The target is the sigma-70 factor of DNA-directed RNA polymerase from Actinomycetota, possibly a single domain of it. Sigma factors direct bacterial RNA polymerase to promoters.

Target sequence: MWSDAQLGTLLERARDGDREALRELVRALDPVLWRVARGQGLATEDAADVVQTSWLELMRRLHEIRTPRAVTAWLITTTRREAWHRQQRSRRDLPDGGTAVQTVPDPDPPPDERLMADERDRVLWRHFEHLSQRCRDLLRIVAQVDRPDYTVIAEAFGMPHGSIGPTRSRCLAKLRAALTADPAWATS

Starting binder, a three-helix minibinder of 66 residues: SREEVKRKLYRAYLRKRAELIRNGASGEAIQKLLDLYKEYYAKIEKAKTLDEMNHIYNTFKLLIML

Modelled complex:
């Protein structure tokens, strides 16, 4: 399993023309990007298109990534954005959204493992899913790491370093407001 | 691995505890954080897959940011 530092080294070597390093980077991260795209609800063909677009975007901006250790976060964020764009383009291009209904999964009854989950956790994630895509992506990245590296996050989101903190605060405030308004949160 | 997720959980707890102390949080708030950490540590002990462990960790991280 490759660390962020090791994947960043592969990016630097790929930037210098090392095709083997590029292949290793793709082999390591392609399954990750696939899971991200499918996790957004895309069908198989759309997920494949989004993953390919994400790699093409990396190649186009290969020399623009100032923080090579951010390559995984950058690709994941890019893949989520491209999945959103794909879904929006599909809706505009369809005369009627009728066939899209067939790809929407039924509301899931709680599985046995989820029945054992804390009610607080379930209420939390329910409201998390109603946040904007930007907020969900930002809070996911901040939650996944021990110590958030704002340089990595800024690179991944294409945002000024100084705007990460305020944006995180606004996203958390929206989540708090939604939770506070939900009686299930107070009793969990 | 499970041990790596446990270490991440502990470090997240310590960082939040330090933040709370710096901001003058009450002993009750600090105890509540400790209780939450213990709860999520126990959940990681019972989890069967790495995906479950990471989800438990991400949930803890989100809770302490609130």
């Amino acid at each position: 399993m490759w660390s962020d530092a090791q994947l960043g080294t592969l990016l630097e070597r790929a930037r210098d023309g090392d095709r083997e390093a590029l292949r290793e980077l793709v082999r390591a991260l392609d399954p990750v990007l696939w899971r991200v795209a499918r996790g957004q609800g895309l069908a198989t063909e759309d997920a494949a298109d989004v993953v390919q677009t994400s790699w093409l975007e990396l190649m186009r901006r290969l020399h623009e990534i100032r923080t090579p250790r951010a390559v995984t976060a950058w690709l994941i964020t890019t893949t989520r954005r491209e999945a959103w764009h794909r879904q929006q383009r599909s809706r505009r291009d369809l005369p009627d959204g009728g066939t899209a209904v067939q790809t929407v999964p039924d509301p899931d009854p709680p599985p046995d493992e989820r029945l054992m989950a804390d009610e607080r956790d379930r209420v939390l994630w329910r409201h998390f899913e109603h946040l904007s895509q930007r907020c969900r992506d930002l809070l996911r990245i901040v939650a996944q790491v021990d110590r958030p590296d704002y340089t990595v996050i800024a690179e991944a989101f294409g945002m000024p370093h100084g705007s990460i903190g305020p944006t995180r605060s606004r996203c958390l405030a929206k989540l708090r407001a939604a939770l506070t308004a939900d009686p299930a949160w107070a009793t969990s | 691995s499970r041990e790596e997720v446990k270490r991440k959980l502990y470090r997240a707890y310590l960082r939040k505890r330090a933040e709370l102390i710096r901001n003058g949080a009450s002993g009750e708030a600090i105890q509540k954080l400790l209780d939450l950490y213990k709860e999520y540590y126990a959940k990681i002990e019972k989890a069967k897959t790495l995906d479950e462990m990471n989800h438990i960790y991400n949930t803890f991280k989100l809770l302490i940011m609130l």

The site combines nonpolar helical residues of the target (L124, W125, F128, A143, L172, L175, L179), charged ones (R120, D121, R176), and loops around L115 and D146. All structures and outcomes here are computed, not measured. Each design is compared with the parent sequence, the best so far, which changes only where stated.

## Design 1: H55Q

Binder H55, in helix 3, rests against target W125. With glutamine there, predicted affinity is higher. Q55 also lies against W125, so the contacts do not explain the gain. H55Q joins the parent sequence.

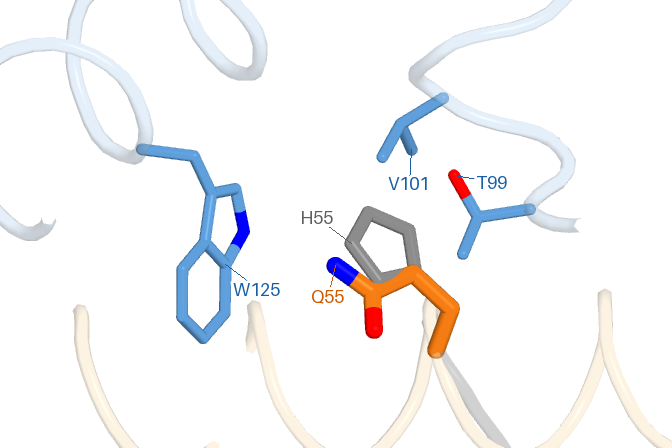
H55Q near target T99, V101 and W125, with the old binder laid onto the new pose, the old side chain gray, the new one orange and target residues blue. Each close-up shows one of several predicted models, with close polar atoms joined by dashes; a bond that most other predictions lack is treated as absent in the text.

## Design 2: L36P/K43A/M65F

In binder helix 2, L36 grazes target R120 and K43 forms a salt bridge with D121; in helix 3, M65 meets target A143 and L172. The combination is predicted to be very harmful, and no reliable binding arrangement emerges. Proline may disrupt helix 2, but the lost charge pair or the rigid ring at 65 could also be responsible.

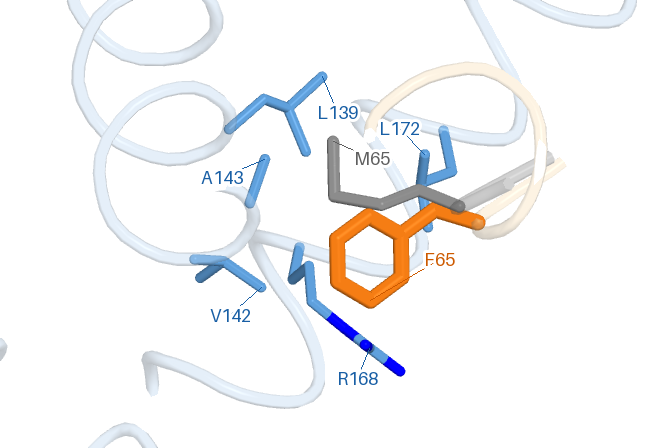
M65F with target L139, V142, A143, R168 and L172.

## Design 3: K61R

Binder K61, in helix 3, lies against target A143 and hydrogen-bonds to its backbone. Arginine is predicted to be harmless. It keeps those contacts and also bonds to the V145 backbone, suggesting that either long, positive side chain can serve these carbonyls.

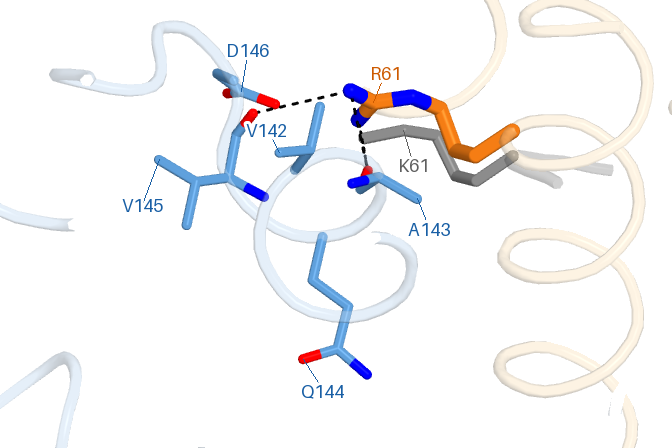
K61R with target V142, A143, Q144, V145 and D146.

## Design 4: V5I

Binder V5 sits in helix 1 without any stable contact to the target. Predicted affinity is essentially unchanged with isoleucine. I5 also stays clear of the target, as might be expected of a conservative substitution outside the interface.

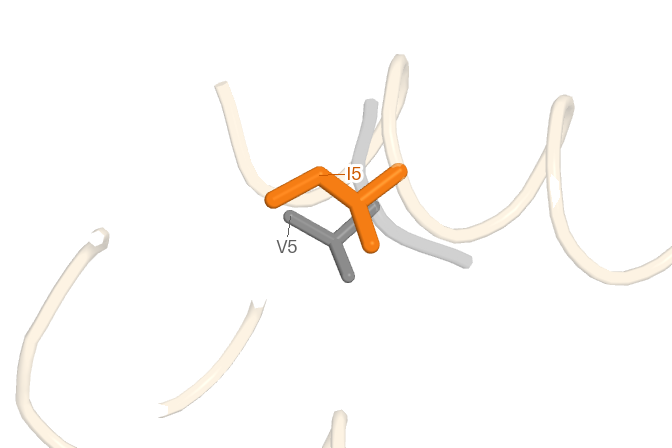
V5I, with no target residue close enough to be drawn.

## Design 5: L66A

L66, the binder's last residue, lies just beyond helix 3, touching target L175 and hydrogen-bonding to R176 through its backbone. Shortening it to alanine makes predicted affinity much lower. The hydrogen bond survives but the L175 contact disappears, so the leucine's nonpolar bulk probably helps anchor this end.

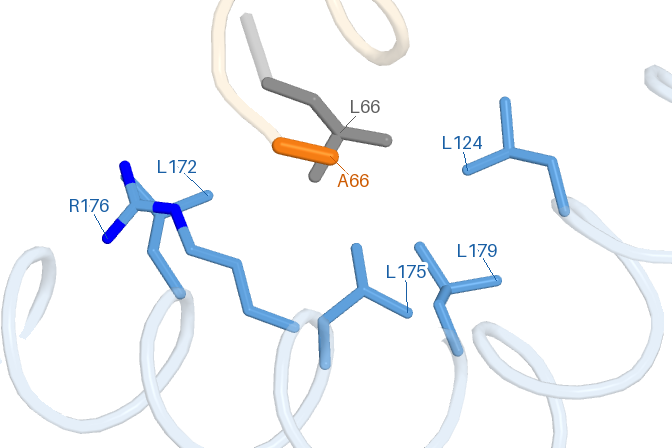
L66A with target L124, L172, L175, R176 and L179.

## Design 6: L36N/E39A/Y40W

These substitutions all fall in binder helix 2, where L36 brushes target R120, E39 forms a salt bridge with it, and Y40 touches and hydrogen-bonds to R120 and D121. Together they are predicted to be very harmful. N36 and A39 make no lasting contact, and W40 merely leans on D121. Losing the polar network is a likely cause, though no single substitution can be blamed.

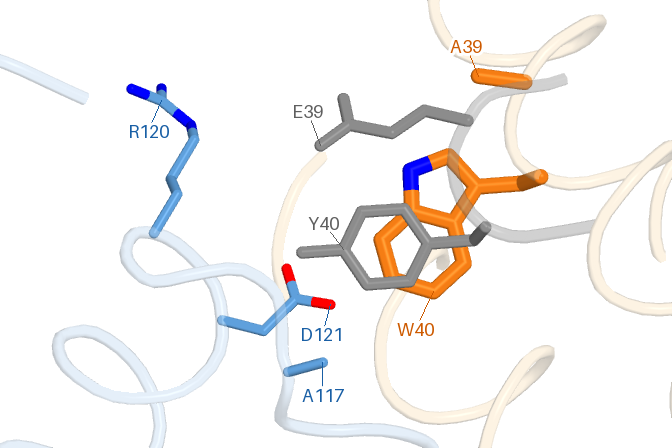
Y40W and E39A with target A117, R120 and D121.

## Design 7: T59W

From helix 3, binder T59 touches target D121 and W125 and hydrogen-bonds to W125. Predicted affinity is lower with tryptophan. The ring reaches target M116, L124, W125 and F128, but the hydrogen bond is gone and binder Q55 and L62 lose W125. The added bulk seems to displace a closer fit.

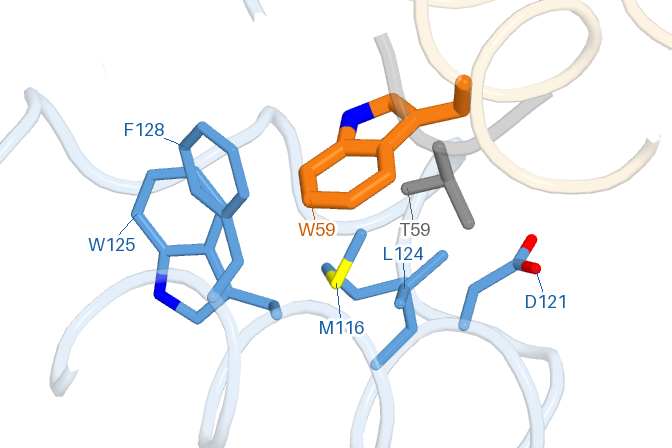
T59W with target M116, D121, L124, W125 and F128.

## Design 8: L66P

Proline replaces binder L66, which contacts target L175 and bonds to R176 through its backbone. This is predicted to be very harmful, and the binder cannot be placed on the target with any certainty. Proline lacks leucine's reach and constrains the backbone, so it may compromise both interactions.

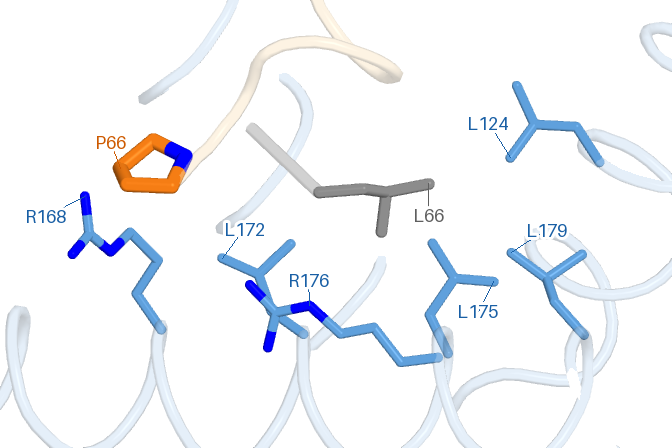
L66P laid onto the earlier design's pose, with target L124, L172, L175, R176 and L179.

## Design 9: E39R/N58Q/L66F

Binder E39 pairs with target R120, N58 in helix 3 only skims W125 and Q144, and L66 meets L175 and R176. Predicted affinity stays about level. R39 puts a like charge beside R120, Q58 settles against Q144, and F66 spreads over L172, L175, R176 and L179. Either the salt bridge is dispensable or the new packing offsets its loss.

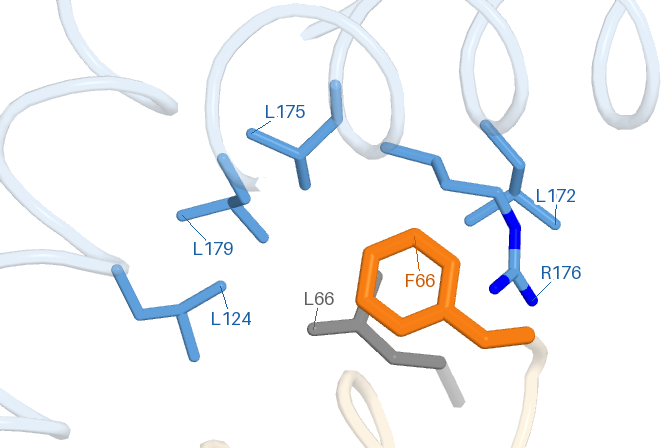
L66F with target L124, L172, L175, R176 and L179.

## Design 10: E39D/Y40L/L62N

Binder E39 and Y40 make polar contacts with target R120, and Y40 also with D121, while L62 in helix 3 nestles among L124, W125, F128 and L175. Predicted affinity is much lower, and the model finds no dependable complex. A polar asparagine in that hydrophobic patch is a plausible cause, as is the loss of the tyrosine's hydrogen bonds.

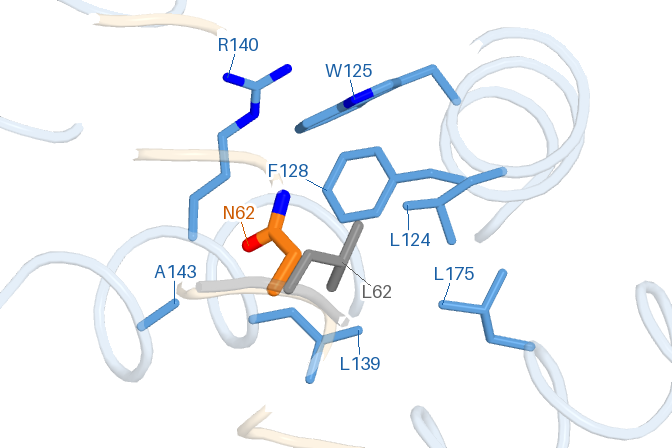
L62N laid onto the earlier design's pose, with target L124, W125, F128, L139, A143 and L175.

## Design 11: E52V

Binder E52, early in helix 3, has no consistent partner on the target. The substitution is predicted to be harmless. V52 touches target L115, but this peripheral nonpolar contact apparently adds little.

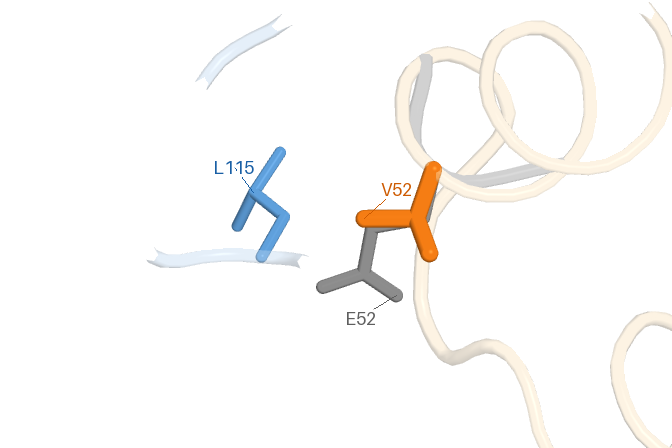
E52V beside target L115, with the old binder laid onto the new pose.

## Design 12: E39L/M65S/L66F

In the parent sequence, E39 pairs with target R120, M65 covers A143 and L172, and L66 meets L175 and R176. This set is predicted to be harmful. L39 loses R120, and S65 keeps L172 and gains a backbone hydrogen bond to R168 but leaves A143. F66 packs as in design 9, which also lacks the salt bridge, so the small, polar serine is a reasonable but unproven suspect.

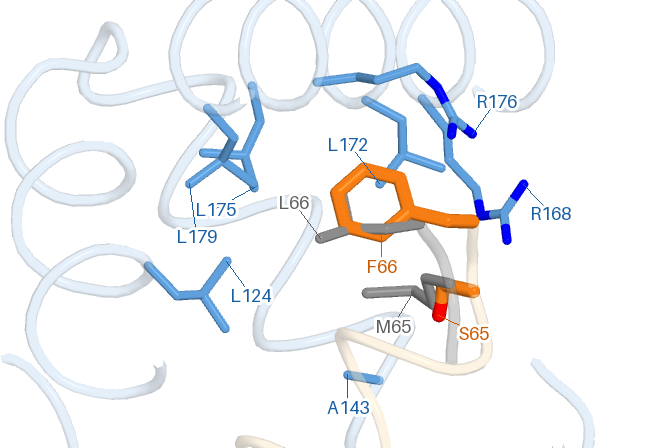
L66F and M65S with target A143, R168, L172, L175, R176 and L179.

## Design 13: A29E/N54Q/N58I

Binder A29 (helix 2) and N54 (helix 3) make no regular target contact, and N58 is at the fringe of target W125 and Q144. The trio is predicted to be helpful. E29 and Q54 remain out of contact, whereas I58 fits against W125 and Q144. Nearby, binder L62 trades L124 and L175 for A143, and L63 reaches target W185. Nonpolar packing by I58 is the likeliest explanation, although it is not tested alone. All three substitutions enter the parent sequence.

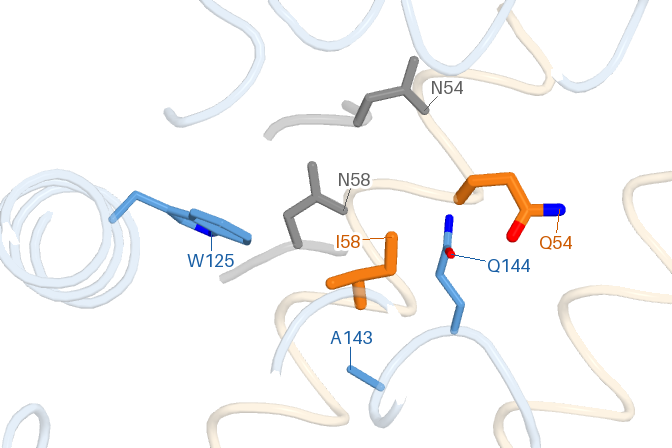
N58I and N54Q with target W125, A143 and Q144.

## Design 14: K61F

Binder K61 now hydrogen-bonds to the backbone of target A143 and V145 while lying against A143. Phenylalanine gives lower predicted affinity. It touches V142 and A143 but cannot donate hydrogen bonds. Since arginine is tolerated, this position appears to need a donor more than a nonpolar surface.

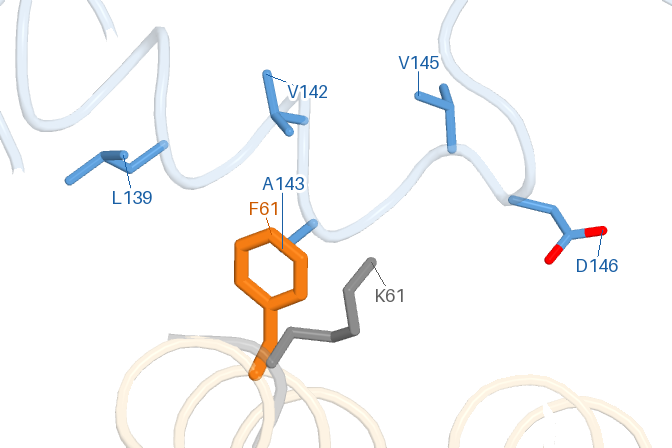
K61F with target L139, V142, A143, V145 and D146.

## Design 15: L66H

In this parent sequence, L66 sits against target L175, R176 and L179 and keeps its backbone bond to R176. Histidine is predicted to be harmful. It retains the bond and touches R176, L179 and W185, but loses L175, as alanine does. A polar ring probably suits this leucine-rich surface poorly.

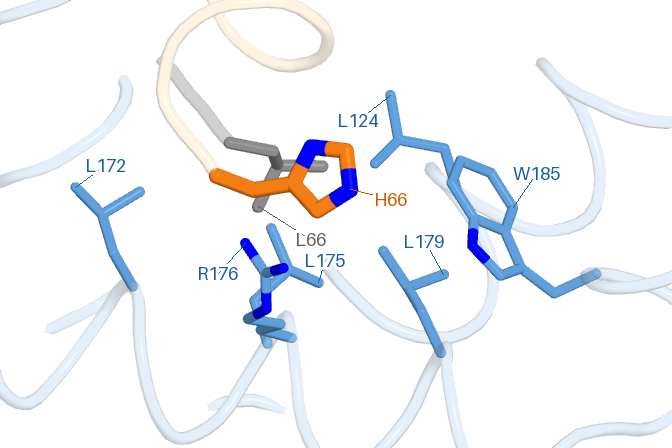
L66H with target L172, L175, R176, L179 and W185.

## Design 16: D51T/E52R/L66F

Binder D51 in helix 3 makes glancing contact with target R35, E52 now rests on L115, and L66 meets L175, R176 and L179. Predicted affinity is lower for the combination. T51 loses contact, R52 leaves L115 and only brushes target D108, and F66 adds L172. Removing acidic residues may hurt on this arginine-rich target, but the contacts do not settle the cause.

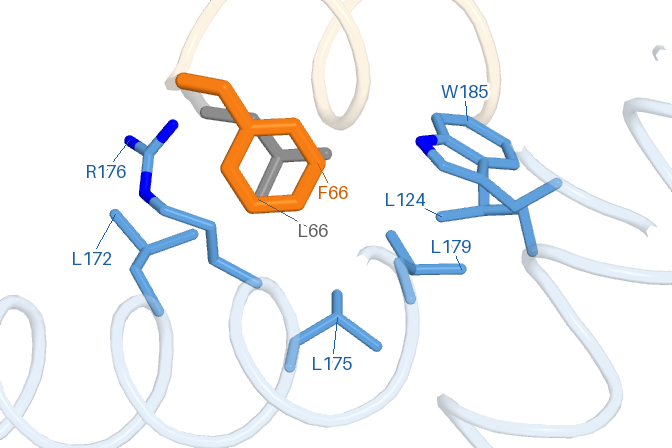
L66F with target L172, L175, R176, L179 and W185.

## Design 17: M53A/Q55H/I58H

Along binder helix 3, M53 has no lasting target contact, Q55 touches target W125, and I58 touches W125 and Q144. With all three replaced, predicted affinity is much lower. H55 meets M116 and W125, H58 leaves W125 while touching A143 and Q144, and A53 stays out of contact. Undoing design 1 and losing the isoleucine's packing probably both contribute, and M53A might also weaken the binder's fold.

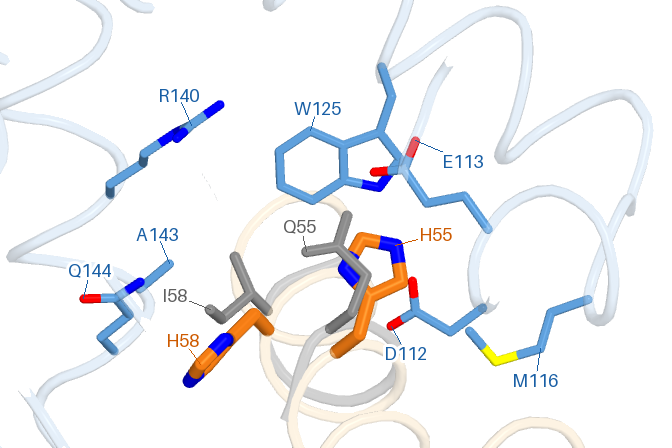
Q55H and I58H with target M116, W125, R140, A143 and Q144.

## Design 18: E52N/Y57F/I58A

Binder E52 touches target L115, Y57 in helix 3 lies on Q144, and I58 spans W125 and Q144. These substitutions are predicted to be harmful. N52 only grazes target D112 and E113, F57 covers Q144, V145 and D146, and A58 touches W125 and A143 but not Q144. Binder K61 also loses its bond to A143. Reduced bulk at 58 may loosen the fit, though the effects cannot be separated.

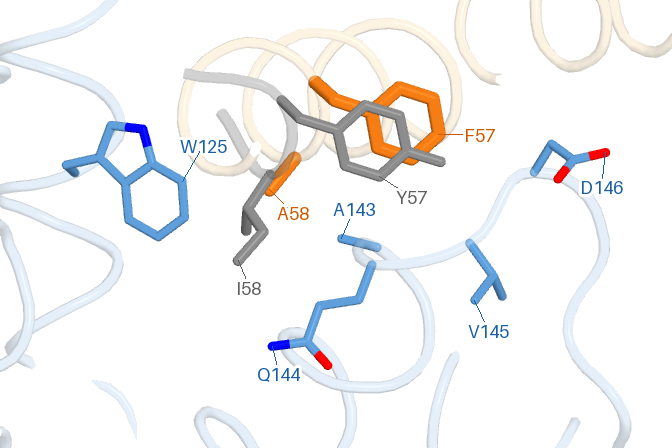
Y57F and I58A with target W125, A143, Q144, V145 and D146.

## The resulting binder

Design 13 is the best overall, carrying A29E/N54Q/H55Q/N58I. Its predicted affinity is much higher than that of the starting binder, and its interface is modelled with confidence.

Final sequence: SREEVKRKLYRAYLRKRAELIRNGASGEEIQKLLDLYKEYYAKIEKAKTLDEMQQIYITFKLLIML

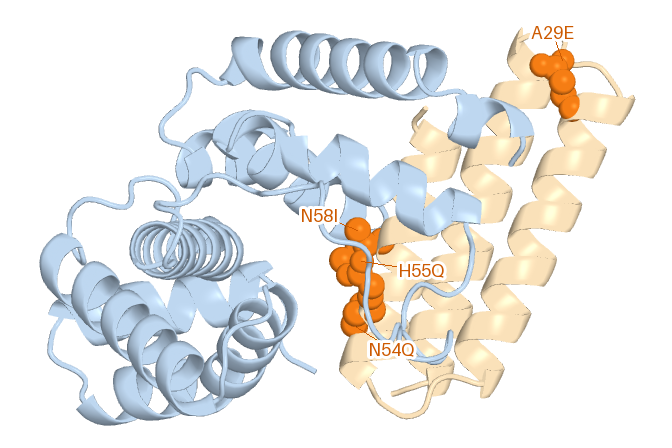
The final complex, with the target pale blue, the binder pale orange and side chains that differ from the start as orange spheres.

## What this target wants

The predictions favor an interface carried by binder helix 3 and the C-terminus. Single substitutions support a large nonpolar residue at 66 against target L175 and L179, lysine or arginine at 61 for the backbone around A143, a small hydrogen-bonding threonine at 59 beside W125, and glutamine over histidine at 55. Leucine is the safest choice at 66, since phenylalanine is tried only in combinations and none improves on its parent.

Combined substitutions suggest, less firmly, keeping I58, L62 and M65 nonpolar over the target's W125, F128, A143 and L172, and retaining Y40 and K43 as polar partners for R120 and D121. The modelled results argue against alanine, proline or histidine at 66, tryptophan at 59 and phenylalanine at 61, and counsel caution with proline in helix 2. Touching more of the target is not enough: the predictions favor side chains that match the local space and preserve the hydrogen bonds at 59 and 61.